# Side-chain substitutions in a nanobody designed against PqqD

The target is coenzyme PQQ synthesis protein D (PqqD) from Chloracidobacterium: MNRALIPKHVIVRSVADEAILLNLTTEHYYGLDSVAYSMLRQATSCPTLQDALAALLDEYEVEPERLQQDFNALLEQLQQANLIEIVPPDPVSSDSPPAAAPIS

The starting binder is a nanobody (VHH): QVQLVETGGGLVQPGGSLKLSCAASGSIFRILAMGWYRQAPGKQRELVATMVGDDFILSEDSVKGRFTISRDNAKNTVYLQMNSLKPEDTAVYYCNAVIRDEEAYEYWGQGTQVTVSS

The predicted pose of the binder on its target:
């Protein structure tokens, strides 16, 4: 039962429902459209990836298997690009309250 | 150590134009991103426009078509051309940059006031 977090070396810039991620280590940047950014927000804000997927299924009217495939594919791509880390659940994310979230 | 200095703010009538400039100085190896945020009284700071790398621009929908971000790499300077200004554009505008010296850090300017009022 894992969750995602955005590491220190990644800067997130967002406006409305789109975002860009800047990897400070590689100096590469990655654009996220509205669906991909929603997936990232849920994966980093929910207690678990399972909870994130459940929230996404409530938000989008798509086949559950397709959404799960797209969600997992996005997370794998972001992890391989070192834009997220998949970690065990942290029941107390006190070091990053919502006001300190990487929304800029 | 890097400093960001904004210029170009002021008082302007609705429909008018202003051009903001922000120059970065100090120990600069590479600028990874430069852009503009704004904060109106009683509101949270919001992204206006940013240029990431040399070619990716992200901008707030309410300013698209009216504001244009540009950069002069030789001067380490970012500009915001603001046209068709409206009273709701009134805010303190802050320069923001992500700049690598030995490591990359985020920097903020002191802000410049833009007031749109008849």

Residues are numbered sequentially along each chain, not by an antibody convention. The site lies mainly on target strands, which present the hydrophobic Ile11, Val15, Ile20 and Leu22, the aromatic Tyr29, and the charged Arg13, Glu18 and Glu27. A target loop adds Leu24 and Thr25. The nanobody meets this surface with its three binding loops, CDR1 to CDR3, and part of its framework.

Every structure and outcome here is computed by a model, and none is measured by experiment. Each mutant is made from and compared with the current lead, which at first is the starting binder.

## 1. Ala104Gly

Ala104Gly in CDR3 leaves predicted affinity about the same and is not kept. Alanine rests against target Leu24, whereas glycine makes no consistent contact. Binder Arg100 also loses its hydrogen bond to the target backbone, while binder Leu32 picks up target Leu22. The methyl group appears dispensable, though these shifts may offset one another.

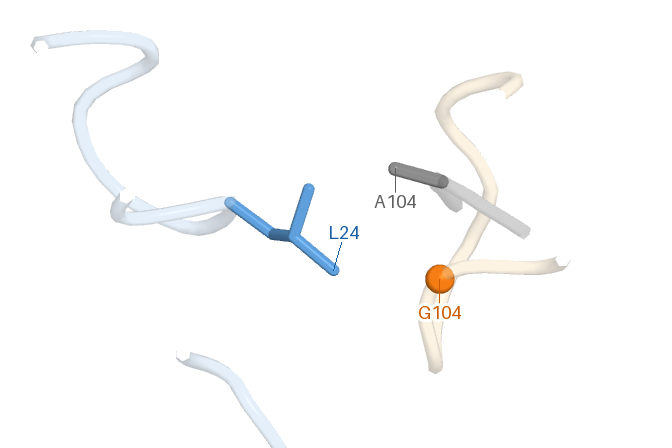
Ala104Gly is shown with the old side chain in gray, the new residue in orange and target Leu24 in blue. Each close-up shows one of several predicted models, with close polar atoms joined by dashes; the text counts only contacts that most of the models share.

## 2. Val98Phe

Val98Phe in CDR3 gives a predicted gain, and the mutant becomes the current lead. Valine touches target Ile11 and Leu22; phenylalanine keeps Ile11 and exchanges Leu22 for Arg13 and Leu24. Binder Leu32 and Phe56 also gain contact with target Leu24 and Gly31, respectively. The ring probably spans more of the hydrophobic surface while offering arginine a flat face to lie against.

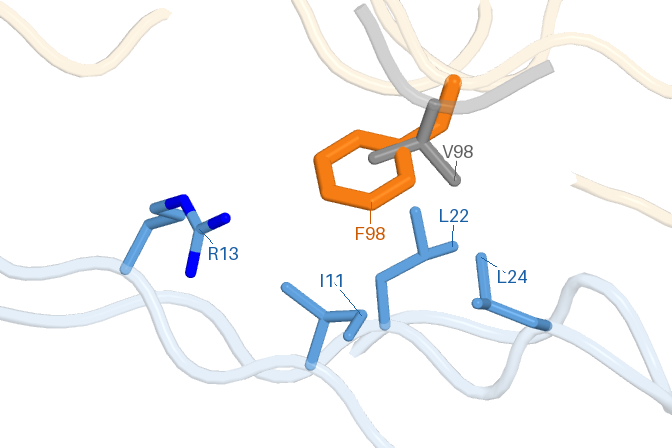
Val98Phe is shown with target Ile11, Arg13, Leu22 and Leu24.

## 3. Val52Leu

With Val52Leu in CDR2, predicted affinity falls sharply, so valine stays. Valine sits against target Ile20, Leu22 and Tyr29, but the model cannot place the leucine mutant on the target with confidence. Since both residues are hydrophobic, shape is the likely cause: this patch may have no room for a longer, differently branched side chain.

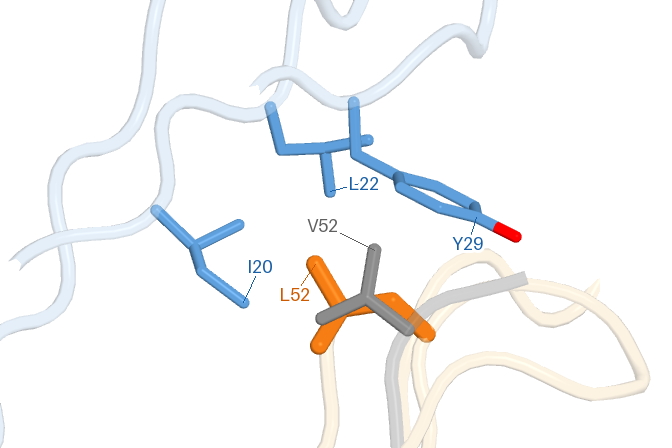
Val52Leu appears beside target Ile20, Leu22 and Tyr29.

## 4. Ala33Glu

Ala33Glu in CDR1 scores about level with the current lead and is set aside. Alanine only grazes target Leu22, whereas glutamate lies against target Arg13 and forms a salt bridge with it. Binder Leu58 and Asn96 also gain contacts with that arginine, and binder Lys64 pairs with target Glu18. The cost of stripping water from charged groups may cancel the benefit of these interactions.

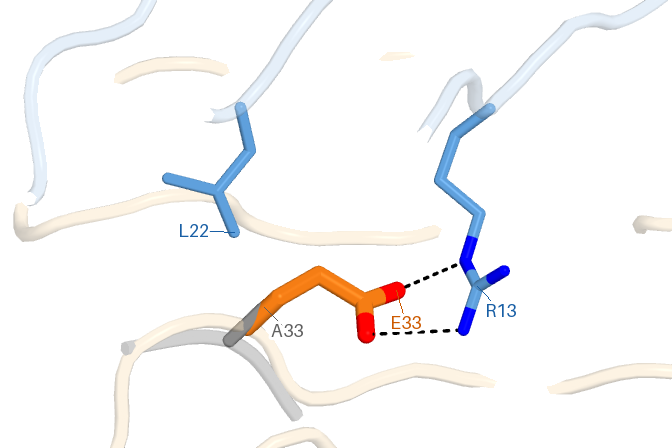
Ala33Glu is drawn with target Arg13 and Leu22.

## 5. Arg30Asn

Arg30Asn in CDR1 is predicted to impair binding and is dropped. Arginine lies along target Glu27 and forms a salt bridge with it, while the shorter, neutral asparagine offers only a hydrogen bond. This acidic residue seems better served by a partner with both reach and positive charge.

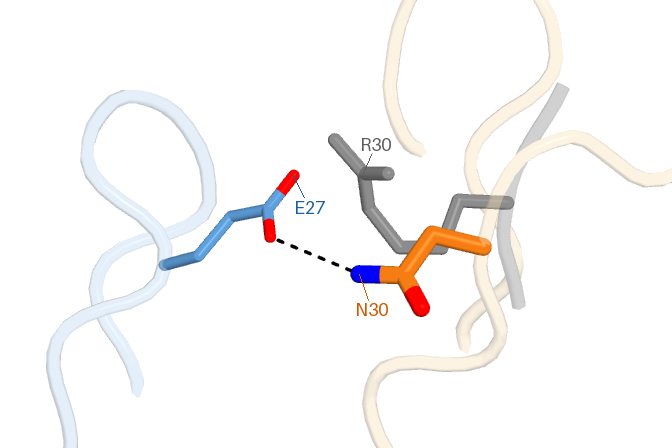
Arg30Asn is shown beside target Glu27.

## 6. Leu32Tyr

Leu32Tyr in CDR1 makes the nanobody far less likely to bind, by the model, and leucine is retained. Leucine fits against target Leu24 and Glu27. The mutant yields no reliable arrangement of the complex, so its contacts cannot explain the result, but a long, rigid ring may be hard to accommodate here.

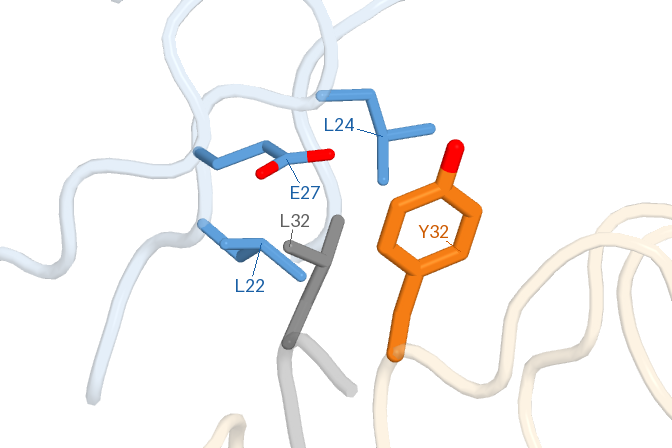
Leu32Tyr appears with target Leu22, Leu24 and Glu27.

## 7. Arg100Trp

Arg100Trp in CDR3 brings a large predicted loss and is not kept. Arginine donates a hydrogen bond to the backbone of target Leu24 and forms a salt bridge with target Glu27. With tryptophan, the placement of the binder becomes uncertain. Its neutral ring cannot supply the ion pair and may be poorly shaped to reach the backbone.

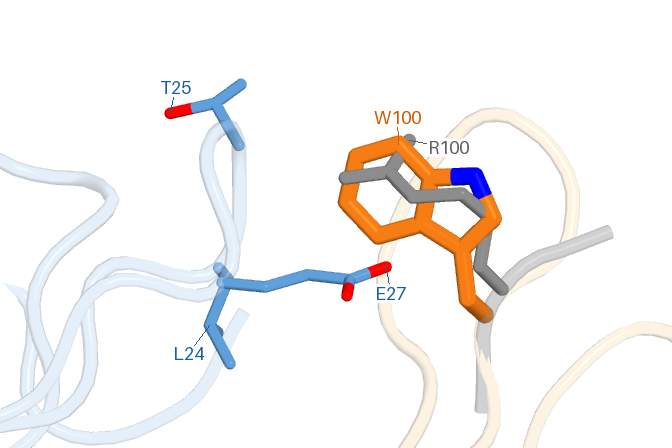
Arg100Trp is drawn near target Leu24, Thr25 and Glu27.

## 8. Arg100Phe

Arg100Phe scores far below the current lead, so arginine remains. Again the model finds no dependable binding geometry. A phenyl group can replace neither the hydrogen bond to target Leu24 nor the salt bridge to target Glu27. Both aromatic mutants suggest that nonpolar bulk is a poor exchange for these polar links.

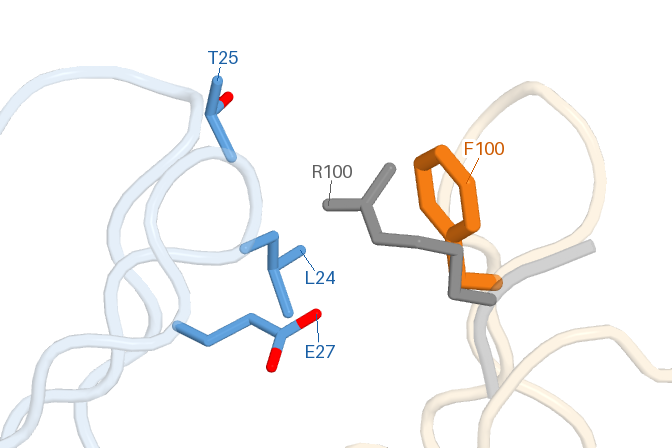
Arg100Phe is shown with target Leu24, Thr25 and Glu27.

## 9. Ala33Met

With Ala33Met in CDR1, predicted affinity rises, and the substitution joins Val98Phe in the current lead. Where alanine scarcely reaches target Leu22, methionine settles against both that residue and target Arg13. Its flexible, nonpolar chain plausibly fills spare space without the cost of burying a charge, which would account for the difference from glutamate.

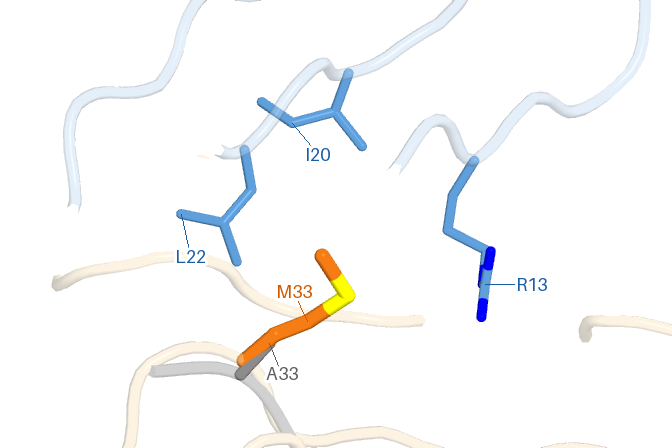
Ala33Met appears among target Arg13, Ile20 and Leu22.

## 10. Phe98Tyr

Phe98Tyr makes little difference to predicted binding, and phenylalanine stays. Tyrosine preserves the contacts with target Ile11, Arg13 and Leu24 and adds a hydrogen bond to the arginine. The shared ring seems to do the useful work, with the new bond perhaps only replacing one to water.

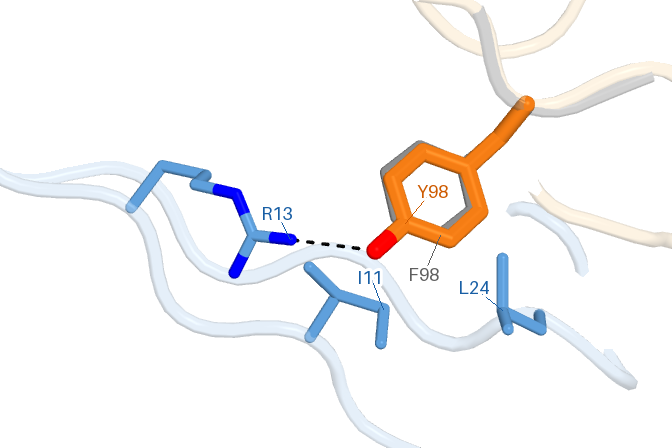
Phe98Tyr is drawn with target Ile11, Arg13 and Leu24.

## 11. Phe98Val

Phe98Val, which restores the starting residue, gives a predicted loss and is discarded. Valine still reaches target Ile11 but gives up target Arg13 and Leu24. The ring's wider coverage therefore appears to matter even with binder Met33 in place.

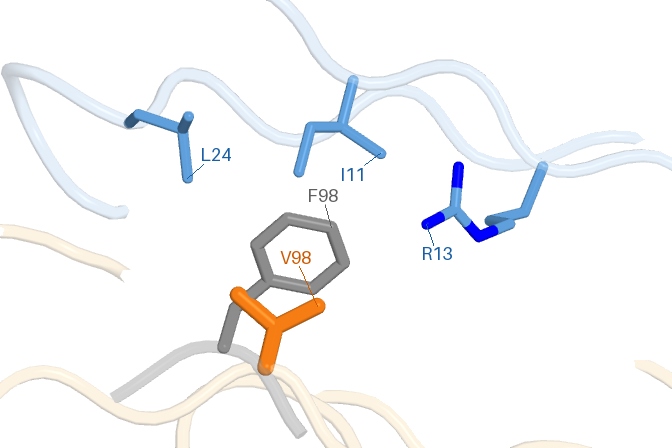
Phe98Val is shown beside target Ile11, Arg13 and Leu24.

## 12. Asp54Gln

Asp54Gln in CDR2 leaves predicted affinity essentially unchanged and is not carried forward. Aspartate only brushes target Tyr29, and glutamine has no lasting contact with the target. The position seems peripheral, with little depending on its negative charge.

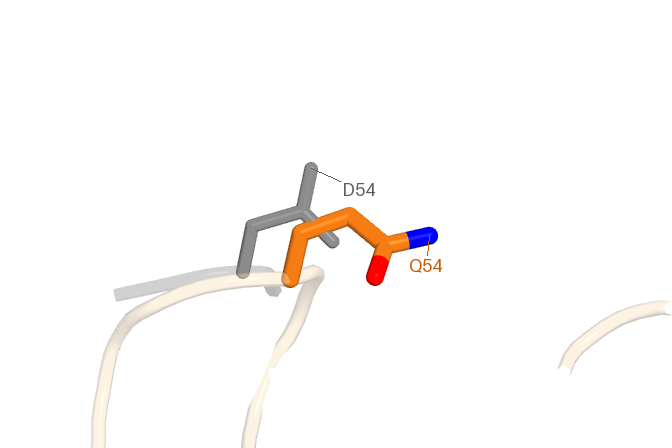
Asp54Gln is shown alone, with no target residue near enough to draw.

## 13. Met33Trp

Met33Trp is predicted to impair binding severely, so methionine is kept. Tryptophan retains the contacts with target Arg13 and Leu22 and extends to target Ile11 and Ile20, but binder Ala104 parts from target Leu24. The bulky ring may wedge into the interface and disturb the fit elsewhere. Touching more residues need not mean fitting them better.

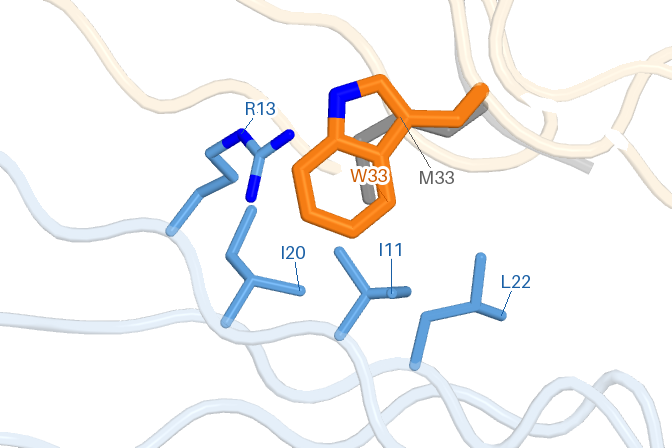
Met33Trp appears with target Ile11, Arg13, Ile20 and Leu22.

## 14. Leu32Phe

Leu32Phe scores far below the current lead and is dropped. Phenylalanine keeps leucine's contacts with target Leu24 and Glu27 and adds target Leu22. However, binder Arg100 loses its salt bridge to target Glu27, and binder Ala104 comes off target Leu24. A ring here probably displaces neighboring interactions, a reading consistent with the tyrosine mutant.

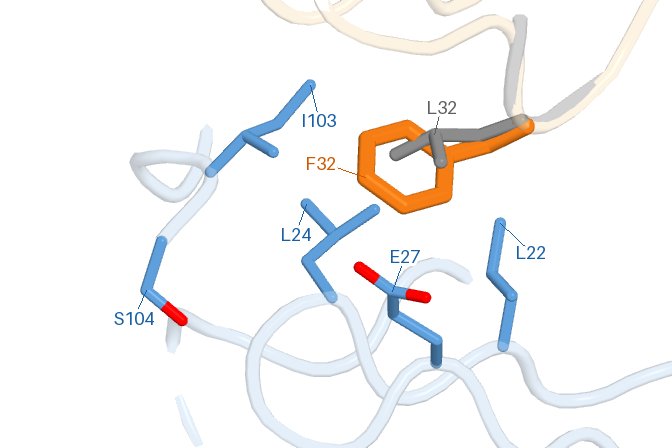
Leu32Phe is shown with target Leu22, Leu24, Glu27, Ile103 and Ser104, with the old binder superimposed on the new pose.

## 15. Phe98Pro

With Phe98Pro, predicted affinity falls steeply, and the current lead stands. Proline touches target Ile11 and Leu24 but not Arg13. Binder Arg100 loses both polar links and binder Ala104 leaves target Leu24, although binder Leu32 and Asn96 gain contacts with target Leu22 and Arg13, respectively. Besides removing the aromatic face, proline constrains the backbone and may reshape CDR3, which could explain a larger loss than with valine.

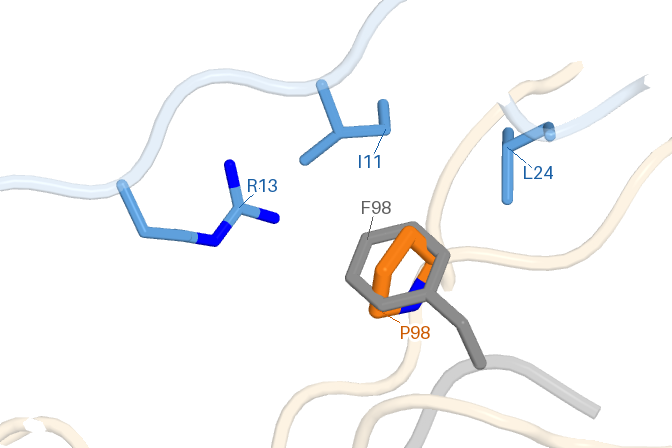
Phe98Pro is drawn beside target Ile11, Arg13 and Leu24.

## 16. Leu32Asn

Leu32Asn produces a large predicted loss and is not retained. Asparagine still meets target Leu24 but no longer reaches target Glu27. Binder Leu58 and Ala104 separate from target Glu18 and Leu24, respectively, while binder Val52 gains target Leu22. Taken with the aromatic mutants, this suggests that both leucine's shape and its nonpolar character matter.

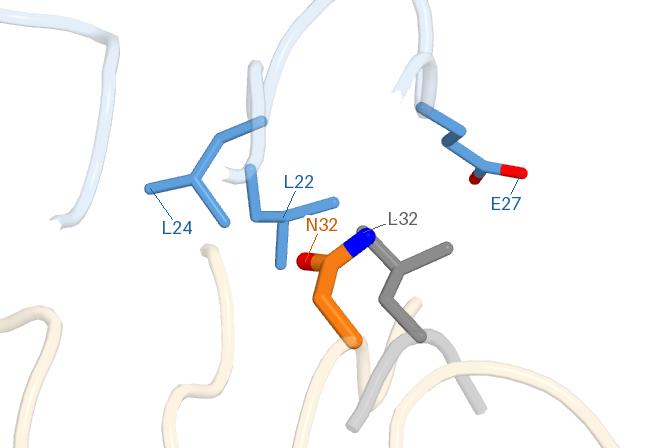
Leu32Asn appears near target Leu22, Leu24 and Glu27.

## 17. Ser59Gly

Ser59Gly in CDR2 is predicted to improve binding, and the mutant becomes the current lead. Serine and glycine both make only glancing contact with target Val15, and binder Glu60 stops touching that valine. The contacts do not explain the gain. Glycine may let the backbone settle more comfortably, but this is conjecture.

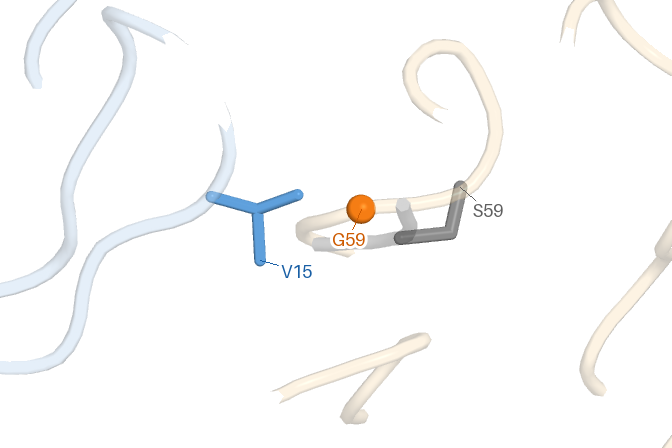
Ser59Gly is shown with target Val15.

## 18. Ala104Leu

Ala104Leu makes the nanobody less likely to bind, by the model, so alanine stays. Both side chains lie against target Leu24, and the contacts give no clear reason for the loss. Since glycine is tolerated, the position may gain little from packing and have limited room for bulk.

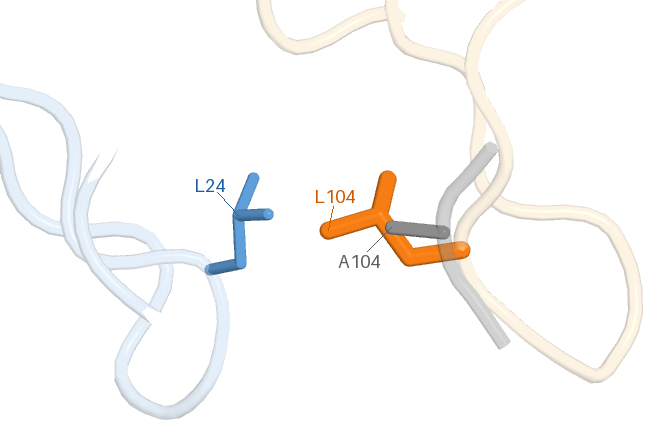
Ala104Leu is drawn beside target Leu24.

## 19. Asp55Ile

Asp55Ile in CDR2 scores below the current lead and is not kept. Aspartate's hydrogen bond to target Tyr29 gives way to nonpolar contact with target Ile20 and Tyr29. Binder Phe56 loses its hold on target Ile20, Tyr29 and Gly31, while binder Ile57 moves against target Ser14 and Ile20. The loop appears to shift, trading a hydrogen bond and a well-seated ring for less favorable packing.

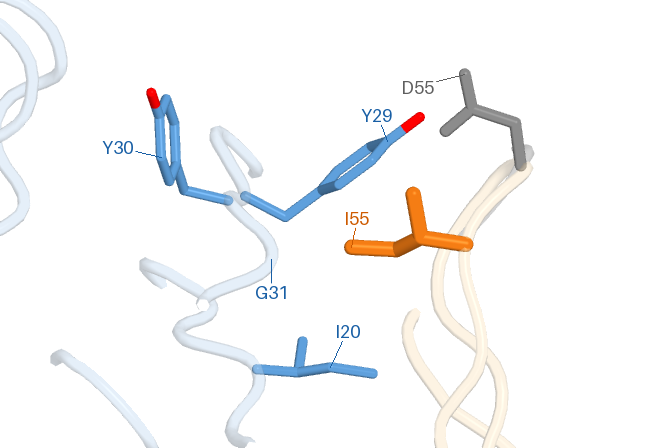
Asp55Ile appears with target Ile20, Tyr29, Tyr30 and Gly31, with the old binder overlaid on the new pose.

## The resulting design and the target's preferences

The best design overall carries Ala33Met, Ser59Gly and Val98Phe: QVQLVETGGGLVQPGGSLKLSCAASGSIFRILMMGWYRQAPGKQRELVATMVGDDFILGEDSVKGRFTISRDNAKNTVYLQMNSLKPEDTAVYYCNAFIRDEEAYEYWGQGTQVTVSS

It scores far above the starting nanobody, although the model is only moderately confident of its interface.

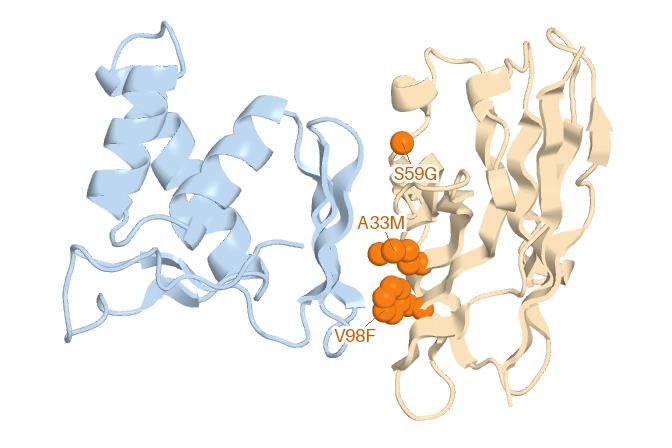
The whole final complex shows the target in pale blue, the binder in pale orange and the side chains that differ from the start as orange spheres.

The predictions favor a binder that covers the target's hydrophobic residues with side chains of well-matched size. Binder position 98 does best with an aromatic ring, phenylalanine or tyrosine, across target Ile11, Arg13 and Leu24. Position 33 favors a flexible, nonpolar methionine, which rests on target Leu22 in the final complex. Leucine at binder position 32 and valine at 52 are preferred to every replacement tried. Position 104 is best kept small, and glycine is favored at 59 for reasons that remain unclear.

Around this packing, the predictions favor keeping binder Arg30 and Arg100 paired with target Glu27, and binder Asp55 hydrogen-bonded to target Tyr29 with binder Phe56 alongside. Binder Tyr37 and Glu106 engage target Arg13, binder Leu58 lies across the target strands, and binder Asp61 sits near the like charge of target Glu18, but no mutant tests these positions.

The substitutions to avoid, by the model, are those that add excess bulk at binder positions 32, 33, 52 or 104, put a small polar residue at 32 or proline at 98, or give up the polar links to target Glu27 and Tyr29. Extra salt bridges or hydrogen bonds to target Arg13 bring no predicted gain in the mutants that form them, and added packing is favored only where the surrounding interactions survive.